# A helical minibinder on the surface of KhpA

The binder covered a largely helical surface of KhpA, an RNA-binding protein from Candidatus Wolfebacteria. Two stretches of the target supplied its hydrophobic side chains, with lysines and polar residues around them.

Target sequence: MEAKDQKFLEFLIQSIVDHPDEVKVERKVDEMGVLLTLKVNSTDMAQIIGKGGATAQSIRSLLKIVGIKNNARVNLKIIEPEGSTRGPRPSFNRPTDGM

Starting binder, 83 residues: SLPEEYRRRIVNILRFLIRQVKAIAEGASPFSDEELAEAERAVAPFLRPLLRIFAGRPGLPEYSEEDFEEFLEEARRLIAELR

In silico complex, binder last:
């Protein structure tokens, strides 16, 4: 099977970030199916996650639909880039502060 | 309001995404009504960061909620083509 799921994700993410040239997707096949690992520029993390994680959920839903048609379970792991403002959680009431 | 060039670029991105889904699904079972409904539900949260690339930031044009609804309807039309 060609890596069409990977290419679909690459285009999808590149369309919503400020640094499309820093979008990296790695693809592994394991016992859980296909794992796509996504790295983006640290300043683009908020765009990928979205408010309340809604953007990330949308991306996962689209990948699920694509995976079903390729008889593949496609899983997405978003890697927090080095230098992210999401470091160790502070002792605030809101765990999403700093996004 | 959003300039026509930016409208065209947004629509072309949506069209390309749907065509990629169609190409991936070629030779597979038709999309179920549930799968299409899931795709429609996923579009709105993705559409907002897409629009942000072109509008609503310093130095870029503004867009209205009417503009957003127009893009949402266009995306739904494109998803319906997956049937």
């Amino acid at each position: 099977m060609e890596a069409k799921d990977q290419k679909f994700l690459e285009f999808l993410i590149q369309s919503i970030v400020d640094h499309p040239d820093e979008v990296k997707v790695e693809r592994k096949v394991d016992e859980m199916g296909v794992l796509l690992t996504l790295k983006v520029n640290s300043t683009d993390m908020a765009q990928i996650i979205g408010k309340g994680g809604a953007t990330a959920q949308s991306i996962r839903s689209l990948l699920k639909i694509v995976g079903i048609k390729n008889n593949a379970r496609v899983n997405l792991k978003i890697i927090e880039p080095e230098g992210s403002t999401r470091g160790p959680r502070p002792s605030f009431n809101r765990p999403t502060d700093g996004m | 309001s959003l300039p026509e060039e930016y409208r065209r670029r947004i629509v072309n991105i949506l069209r390309f995404l749907i065509r990629q889904v169609k190409a991936i699904a070629e030779g597979a079972s038709p999309f179920s009504d549930e799968e299409l409904a899931e795709a429609e539900r996923a579009v709105a949260p993705f559409l907002r960061p897409l629009l942000r690339i072109f509008a609503g930031r310093p130095g870029l044009p503004e867009y209205s909620e009417e503009d957003f609804e127009e893009f949402l309807e266009e995306a739904r039309r494109l998803i319906a083509e997956l049937r």

The binder's first helix lay against target F8, F11 and L12. Its second crossed target S58, L62 and I65, and the loop between them met target K69. All structures and binding effects described here were computed, and none was measured in a laboratory. Each variant was built on the running best and compared with it.

## I to M at position 24, S to R at position 29, P to R at position 45

Binder I24, in the first helix, touched target K4, F8, V66 and N70. S29, in the loop, made a backbone hydrogen bond to target K69, and P45, in the second helix, met target A54, T55 and S58.

Together, the changes were predicted to be favorable for binding, and this variant became the running best. The binder shifted: M24 rested against target K4 and V66, R29 kept the backbone bond despite the nearby like charge, and R45 hydrogen-bonded to target S61. In the first helix, I13 gained target L12 and S15, and F16 gained target K7. No single change could be credited.

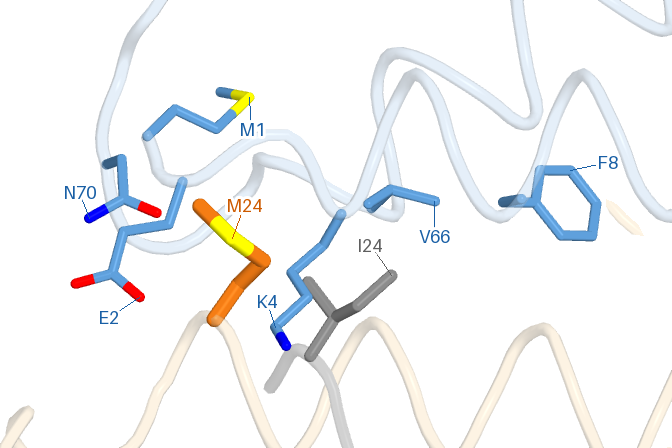
I to M at position 24 near target K4, F8, V66 and N70, with the old side chain gray, the new one orange and target residues blue. Throughout, dashed lines are the polar contacts of just the one model drawn; the text counts only contacts that most of the models share.

## V to A at position 11, P to T at position 49, E to R at position 74

Binder P49, in the second helix, touched target T55, while V11 and E74, in the first and third helices, had no lasting hold on the target.

Following these changes, the modelled complex was much less stable. T49 added a hydrogen bond to target S58, but binder I13, F16 and Q20 lost target L12, K7 and K4, respectively. The first helix had apparently loosened, though the responsible change was not isolated.

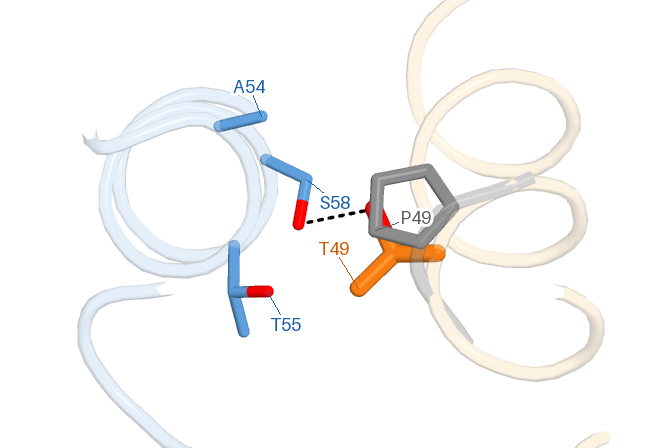
P to T at position 49, with target A54, T55 and S58.

## V to L at position 21

Binder V21, in the first helix, sat against target I65 and V66.

In summary, the prediction was a large setback. L21 touched target F8 instead, and the same first-helix contacts disappeared. The longer side chain probably fitted poorly where valine had nestled between the helices.

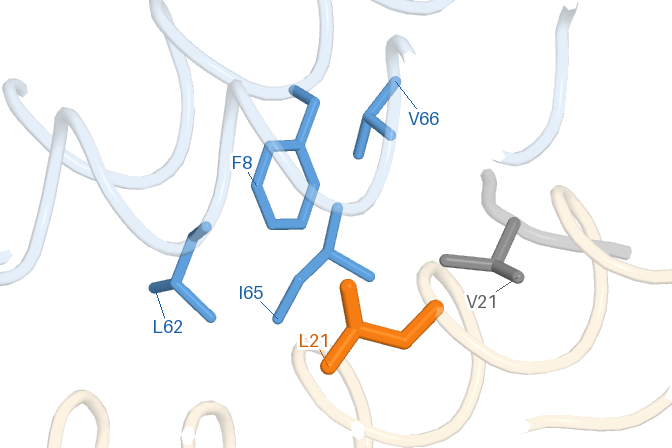
V to L at position 21, with target F8, L62, I65 and V66.

## A to H at position 39

Binder A39, in the second helix, lay against target I65.

This change could be thought of as a major downgrade to predicted binding. H39 still touched target I65, but the first helix again lost contacts with target K4 and K7. A bulky, polar ring may have prevented the close approach that a methyl group allowed.

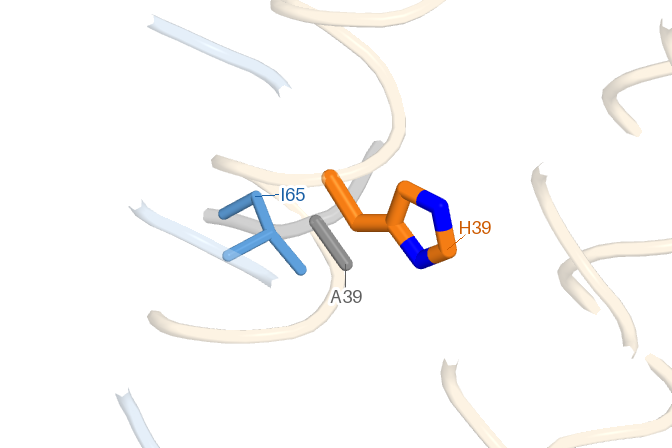
A to H at position 39, beside target I65.

## F to A at position 31

Binder F31, in the loop, rested against target K69.

The change was computed to be strongly unfavorable for binding. A31 made no persistent contact, the binder moved, and its V21 lost target I65. The ring had probably supported both the lysine's hydrocarbon stem and the shape of the loop.

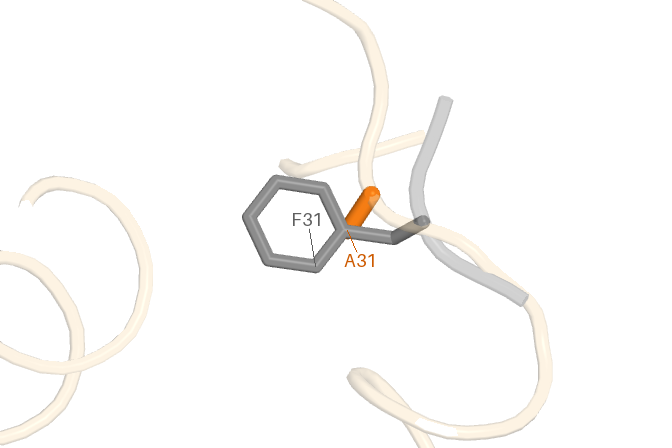
F to A at position 31, with the old binder laid onto the new pose and no target residue near enough to draw.

## F to L at position 31

Here the aromatic ring against target K69 gave way to a branched aliphatic group.

The resulting complex was predicted to be far less stable. L31 still reached target K69, yet first-helix contacts with target K4, K7 and L12 were lost. Hydrophobicity alone seemed insufficient, suggesting that the ring's size or flat shape mattered.

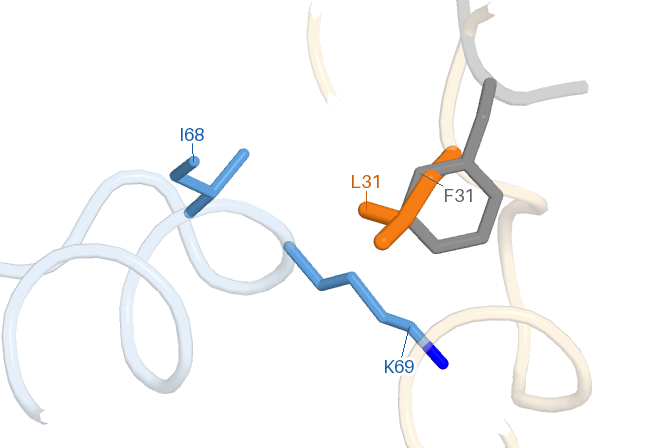
F to L at position 31, with target I68 and K69.

## F to I at position 16, F to I at position 31, E to L at position 62

Binder F16, in the first helix, spanned target K7, F8 and F11, and F31 met target K69. E62, in a later loop, lay outside the interface.

The computed result was a severe setback. The binder could not be placed reliably, so its contacts could not be read. Losing both rings was a plausible cause, but the changes were not separated.

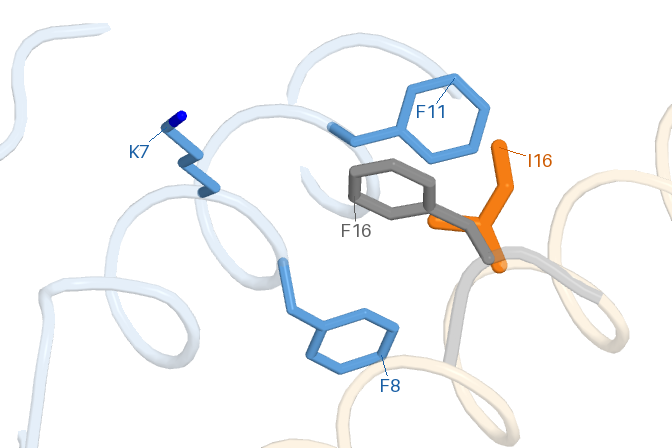
F to I at position 16, with the variant laid onto the earlier pose beside target K7, F8 and F11.

## R to N at position 29

Binder R29 hydrogen-bonded to target K69 through its backbone, while holding a positive charge close to that lysine.

The change amounted to a neutral one for predicted binding, and R29 stayed. N29 kept the hydrogen bond and removed the like charge. Any repulsion had presumably been weak, and the backbone bond needed no particular side chain.

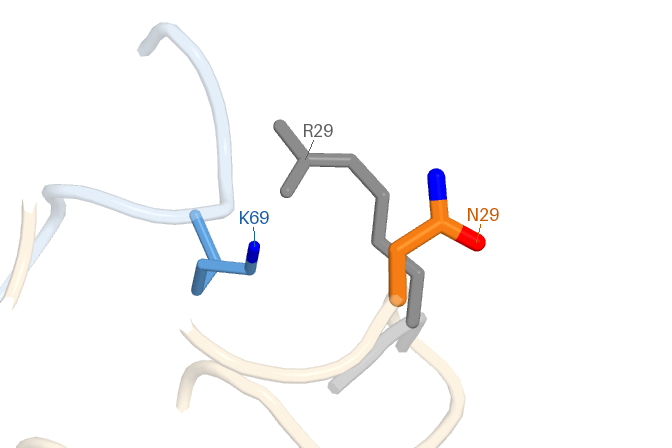
R to N at position 29, beside target K69.

## L to R at position 60

Binder L60, in the loop after the second helix, had no regular contact with the target.

The change was predicted to favor binding and was carried forward. R60 also stayed clear of the target, although binder E38 gained a contact with target I68. The contacts did not explain the gain, which may have been indirect.

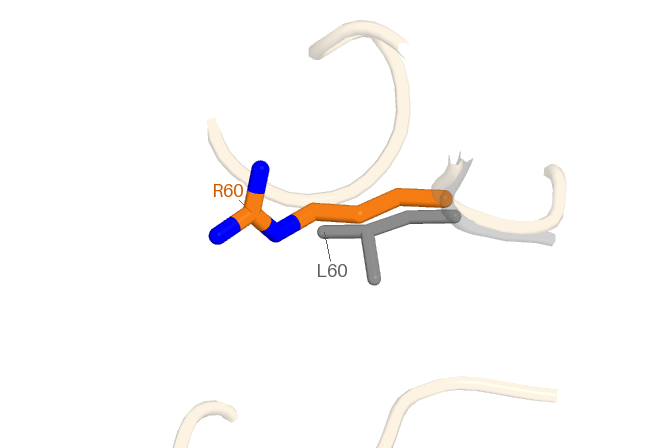
L to R at position 60, with no target residue near enough to draw.

## I to V at position 13, F to Y at position 16, L to P at position 50

Binder I13 touched target L12 and S15, F16 covered target K7, F8 and F11, and L50, in the second helix, grazed target I16.

After these changes, the modelled complex was much less stable, with no dependable placement of the binder. Proline can disrupt a helix, valine shortens a hydrophobic contact, and tyrosine brings a hydroxyl that needs a partner. Any of these could have contributed.

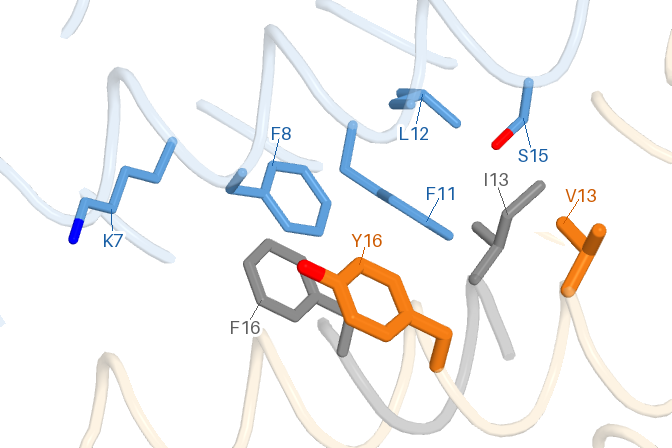
F to Y at position 16 and I to V at position 13, with target K7, F8, F11, L12 and S15.

## V to L at position 21, with R60 present

In the updated running best, binder V21 touched target I65.

The prediction was once more a large setback. L21 reached both target F8 and I65, but binder R9, I13 and F16 lost contacts with target S15, L12 and K7, respectively. The extra bulk probably displaced the helix.

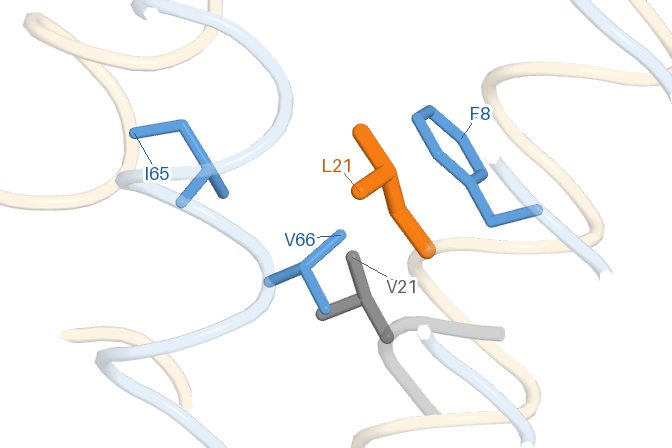
V to L at position 21, with target F8, I65 and V66.

## L to K at position 36

Binder L36, in the second helix, did not engage the target.

This was best regarded as neutral for computed binding, and it was not kept. K36 likewise made no lasting contact, suggesting room for a charged side chain away from the interface.

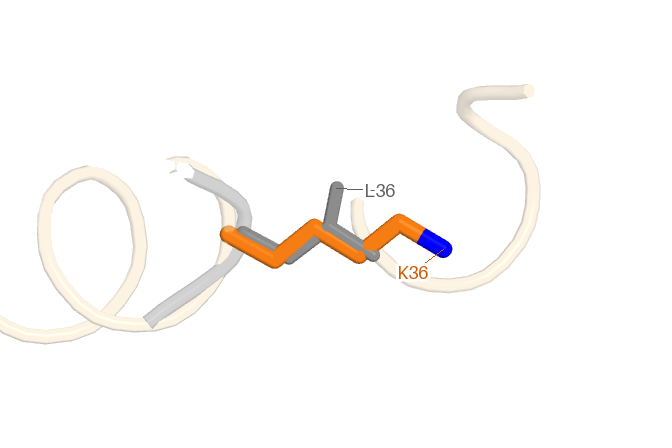
L to K at position 36, with no target residue near enough to draw.

## A to N at position 42

Binder A42, in the second helix, fitted against target S61 and I65.

The change was highly unfavorable for predicted binding. N42 held neither partner, and the salt bridge from binder E38 to target K64 disappeared. The larger polar group likely could not fit where the helices approached closely.

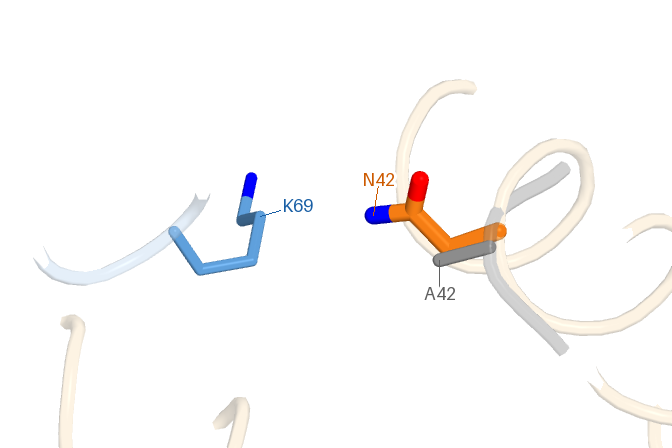
A to N at position 42, with the old binder laid onto the new pose and target K69 drawn.

## L to V at position 50

Binder L50 only brushed target I16.

Following this change, the complex was predicted to be more stable, and the variant became the running best. V50 also just brushed that residue, but binder I13 gained target F8, and binder I53 exchanged target I16 for Q47. The smaller side chain may have let its neighbors settle better.

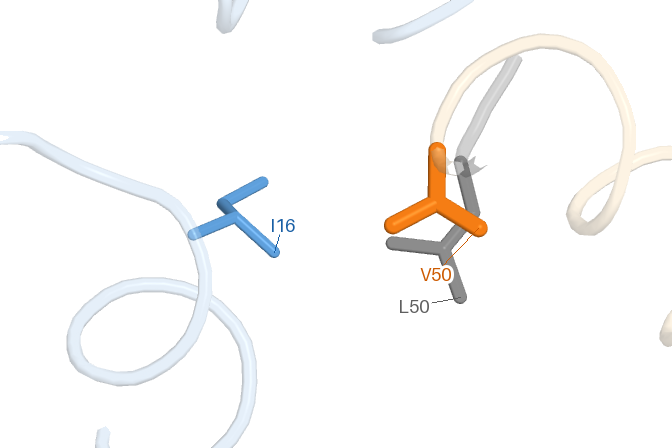
L to V at position 50, beside target I16.

## M to S at position 24, R to P at position 45, P to D at position 49

Binder M24 touched target K4 and V66. R45 lay along target Q57 and S58 and hydrogen-bonded to target S61, while P49 met target T55.

Overall, the computed effect was neutral, and the changes were not retained. S24 formed hydrogen bonds with target V66 and N70, D49 formed one with target S58, and P45 made only a glancing contact. The new polar interactions may have offset those lost.

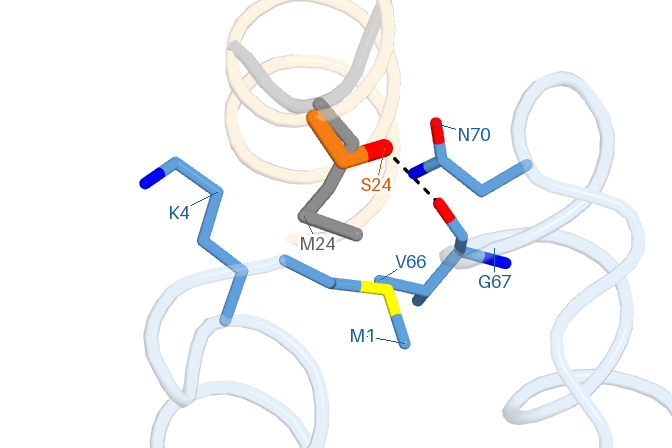
M to S at position 24, with target M1, K4, V66, G67 and N70.

## R to L at position 9

Binder R9, in the first helix, hydrogen-bonded to the backbone of target S15.

The change counted as neither an upgrade nor a downgrade to predicted binding, so R9 remained. L9 merely skimmed target S15. The lost bond, at the interface's edge, had probably contributed little because water could replace it.

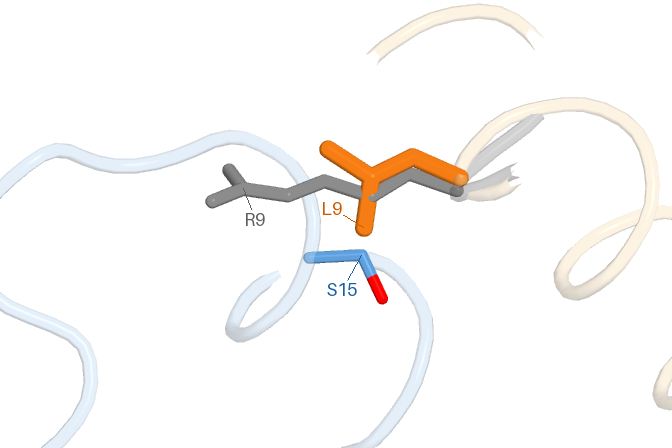
R to L at position 9, beside target S15.

## P to S at position 49

Binder P49 rested against target T55.

This change was modelled as very unfavorable for binding. S49 added a hydrogen bond to target T55, but binder N12 lost target F11, and binder I13 lost target F8 and L12. Serine may have altered how the helices sat, although the earlier variant containing D49 showed that proline was not indispensable.

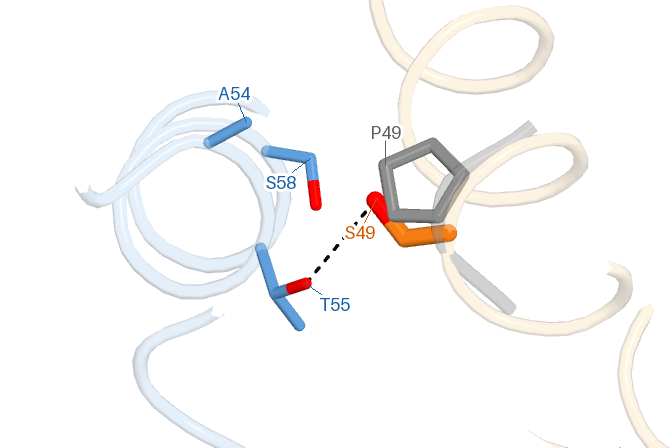
P to S at position 49, with target A54, T55 and S58.

## F to A at position 31, with V50 and R60 present

Binder F31 still lay against target K69.

With alanine in its place, the predicted complex was less stable, though the penalty was smaller than before. A31 scarcely reached target K69, and binder P30 lost its backbone hydrogen bond to that lysine. The ring again appeared to organize the loop.

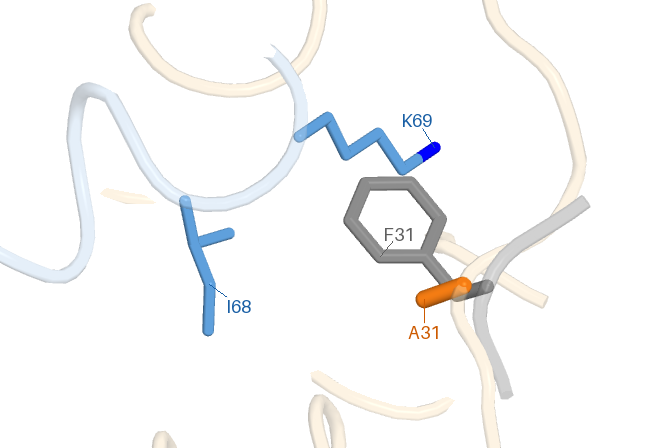
F to A at position 31, with target I68 and K69.

## A to L at position 23, A to S at position 39, F to Y at position 46

Binder A23, in the first helix, touched target K4. In the second, A39 met target I65, and F46 bridged target L12, S58 and L62.

Taken together, these changes were a large predicted setback. S39 and Y46 kept their partners, but L23 hardly reached target K4, and binder I13 lost target F8 and L12. Hydroxyl groups may have suited these hydrophobic sites poorly, though no change was tested alone.

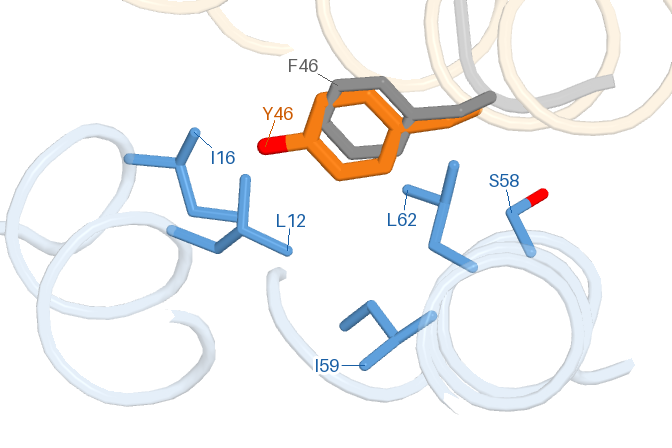
F to Y at position 46, with target L12, I16, S58, I59 and L62.

## What this surface asks of a binder

The overall best design carried M24, R29, R45, V50 and R60. It was predicted to bind far better than the start, with a confidently modelled interface.

Final sequence: SLPEEYRRRIVNILRFLIRQVKAMAEGARPFSDEELAEAERAVARFLRPVLRIFAGRPGRPEYSEEDFEEFLEEARRLIAELR

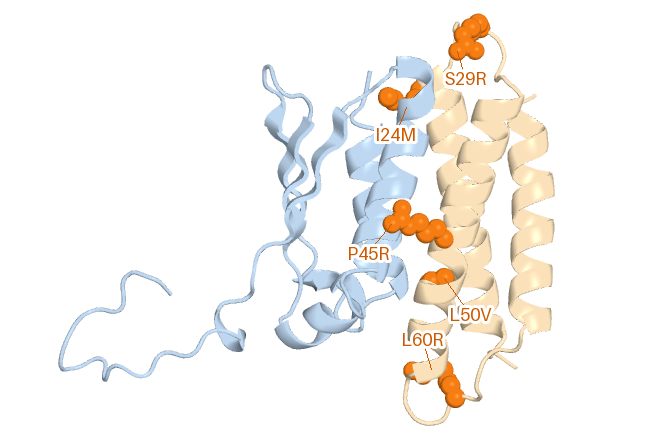
The final complex, with the target pale blue, the binder pale orange and side chains differing from the start as orange spheres.

The predictions favored designs with binder I13 and F16 across the hydrophobic patch of target F8, F11 and L12, and binder F46 between target L12 and L62, although these positions were never changed alone. Around target I65 they favored compact nonpolar side chains: valine at binder position 21 and alanines at 39 and 42. At target K69 they favored phenylalanine at binder position 31, alongside backbone hydrogen bonds from the loop. Salt bridges from binder E35, E38 and R57 to target K69, K64 and D18, respectively, lined the rim but went untested.

Valine at binder position 50 and arginine at 60 each helped in the models, apparently indirectly, while positions 9, 29 and 36 tolerated substitution. The predictions argued against added bulk near target I65, removal of the ring at binder position 31, serine at position 49, and any new hydrogen bond that came at the cost of the first helix's hydrophobic contacts.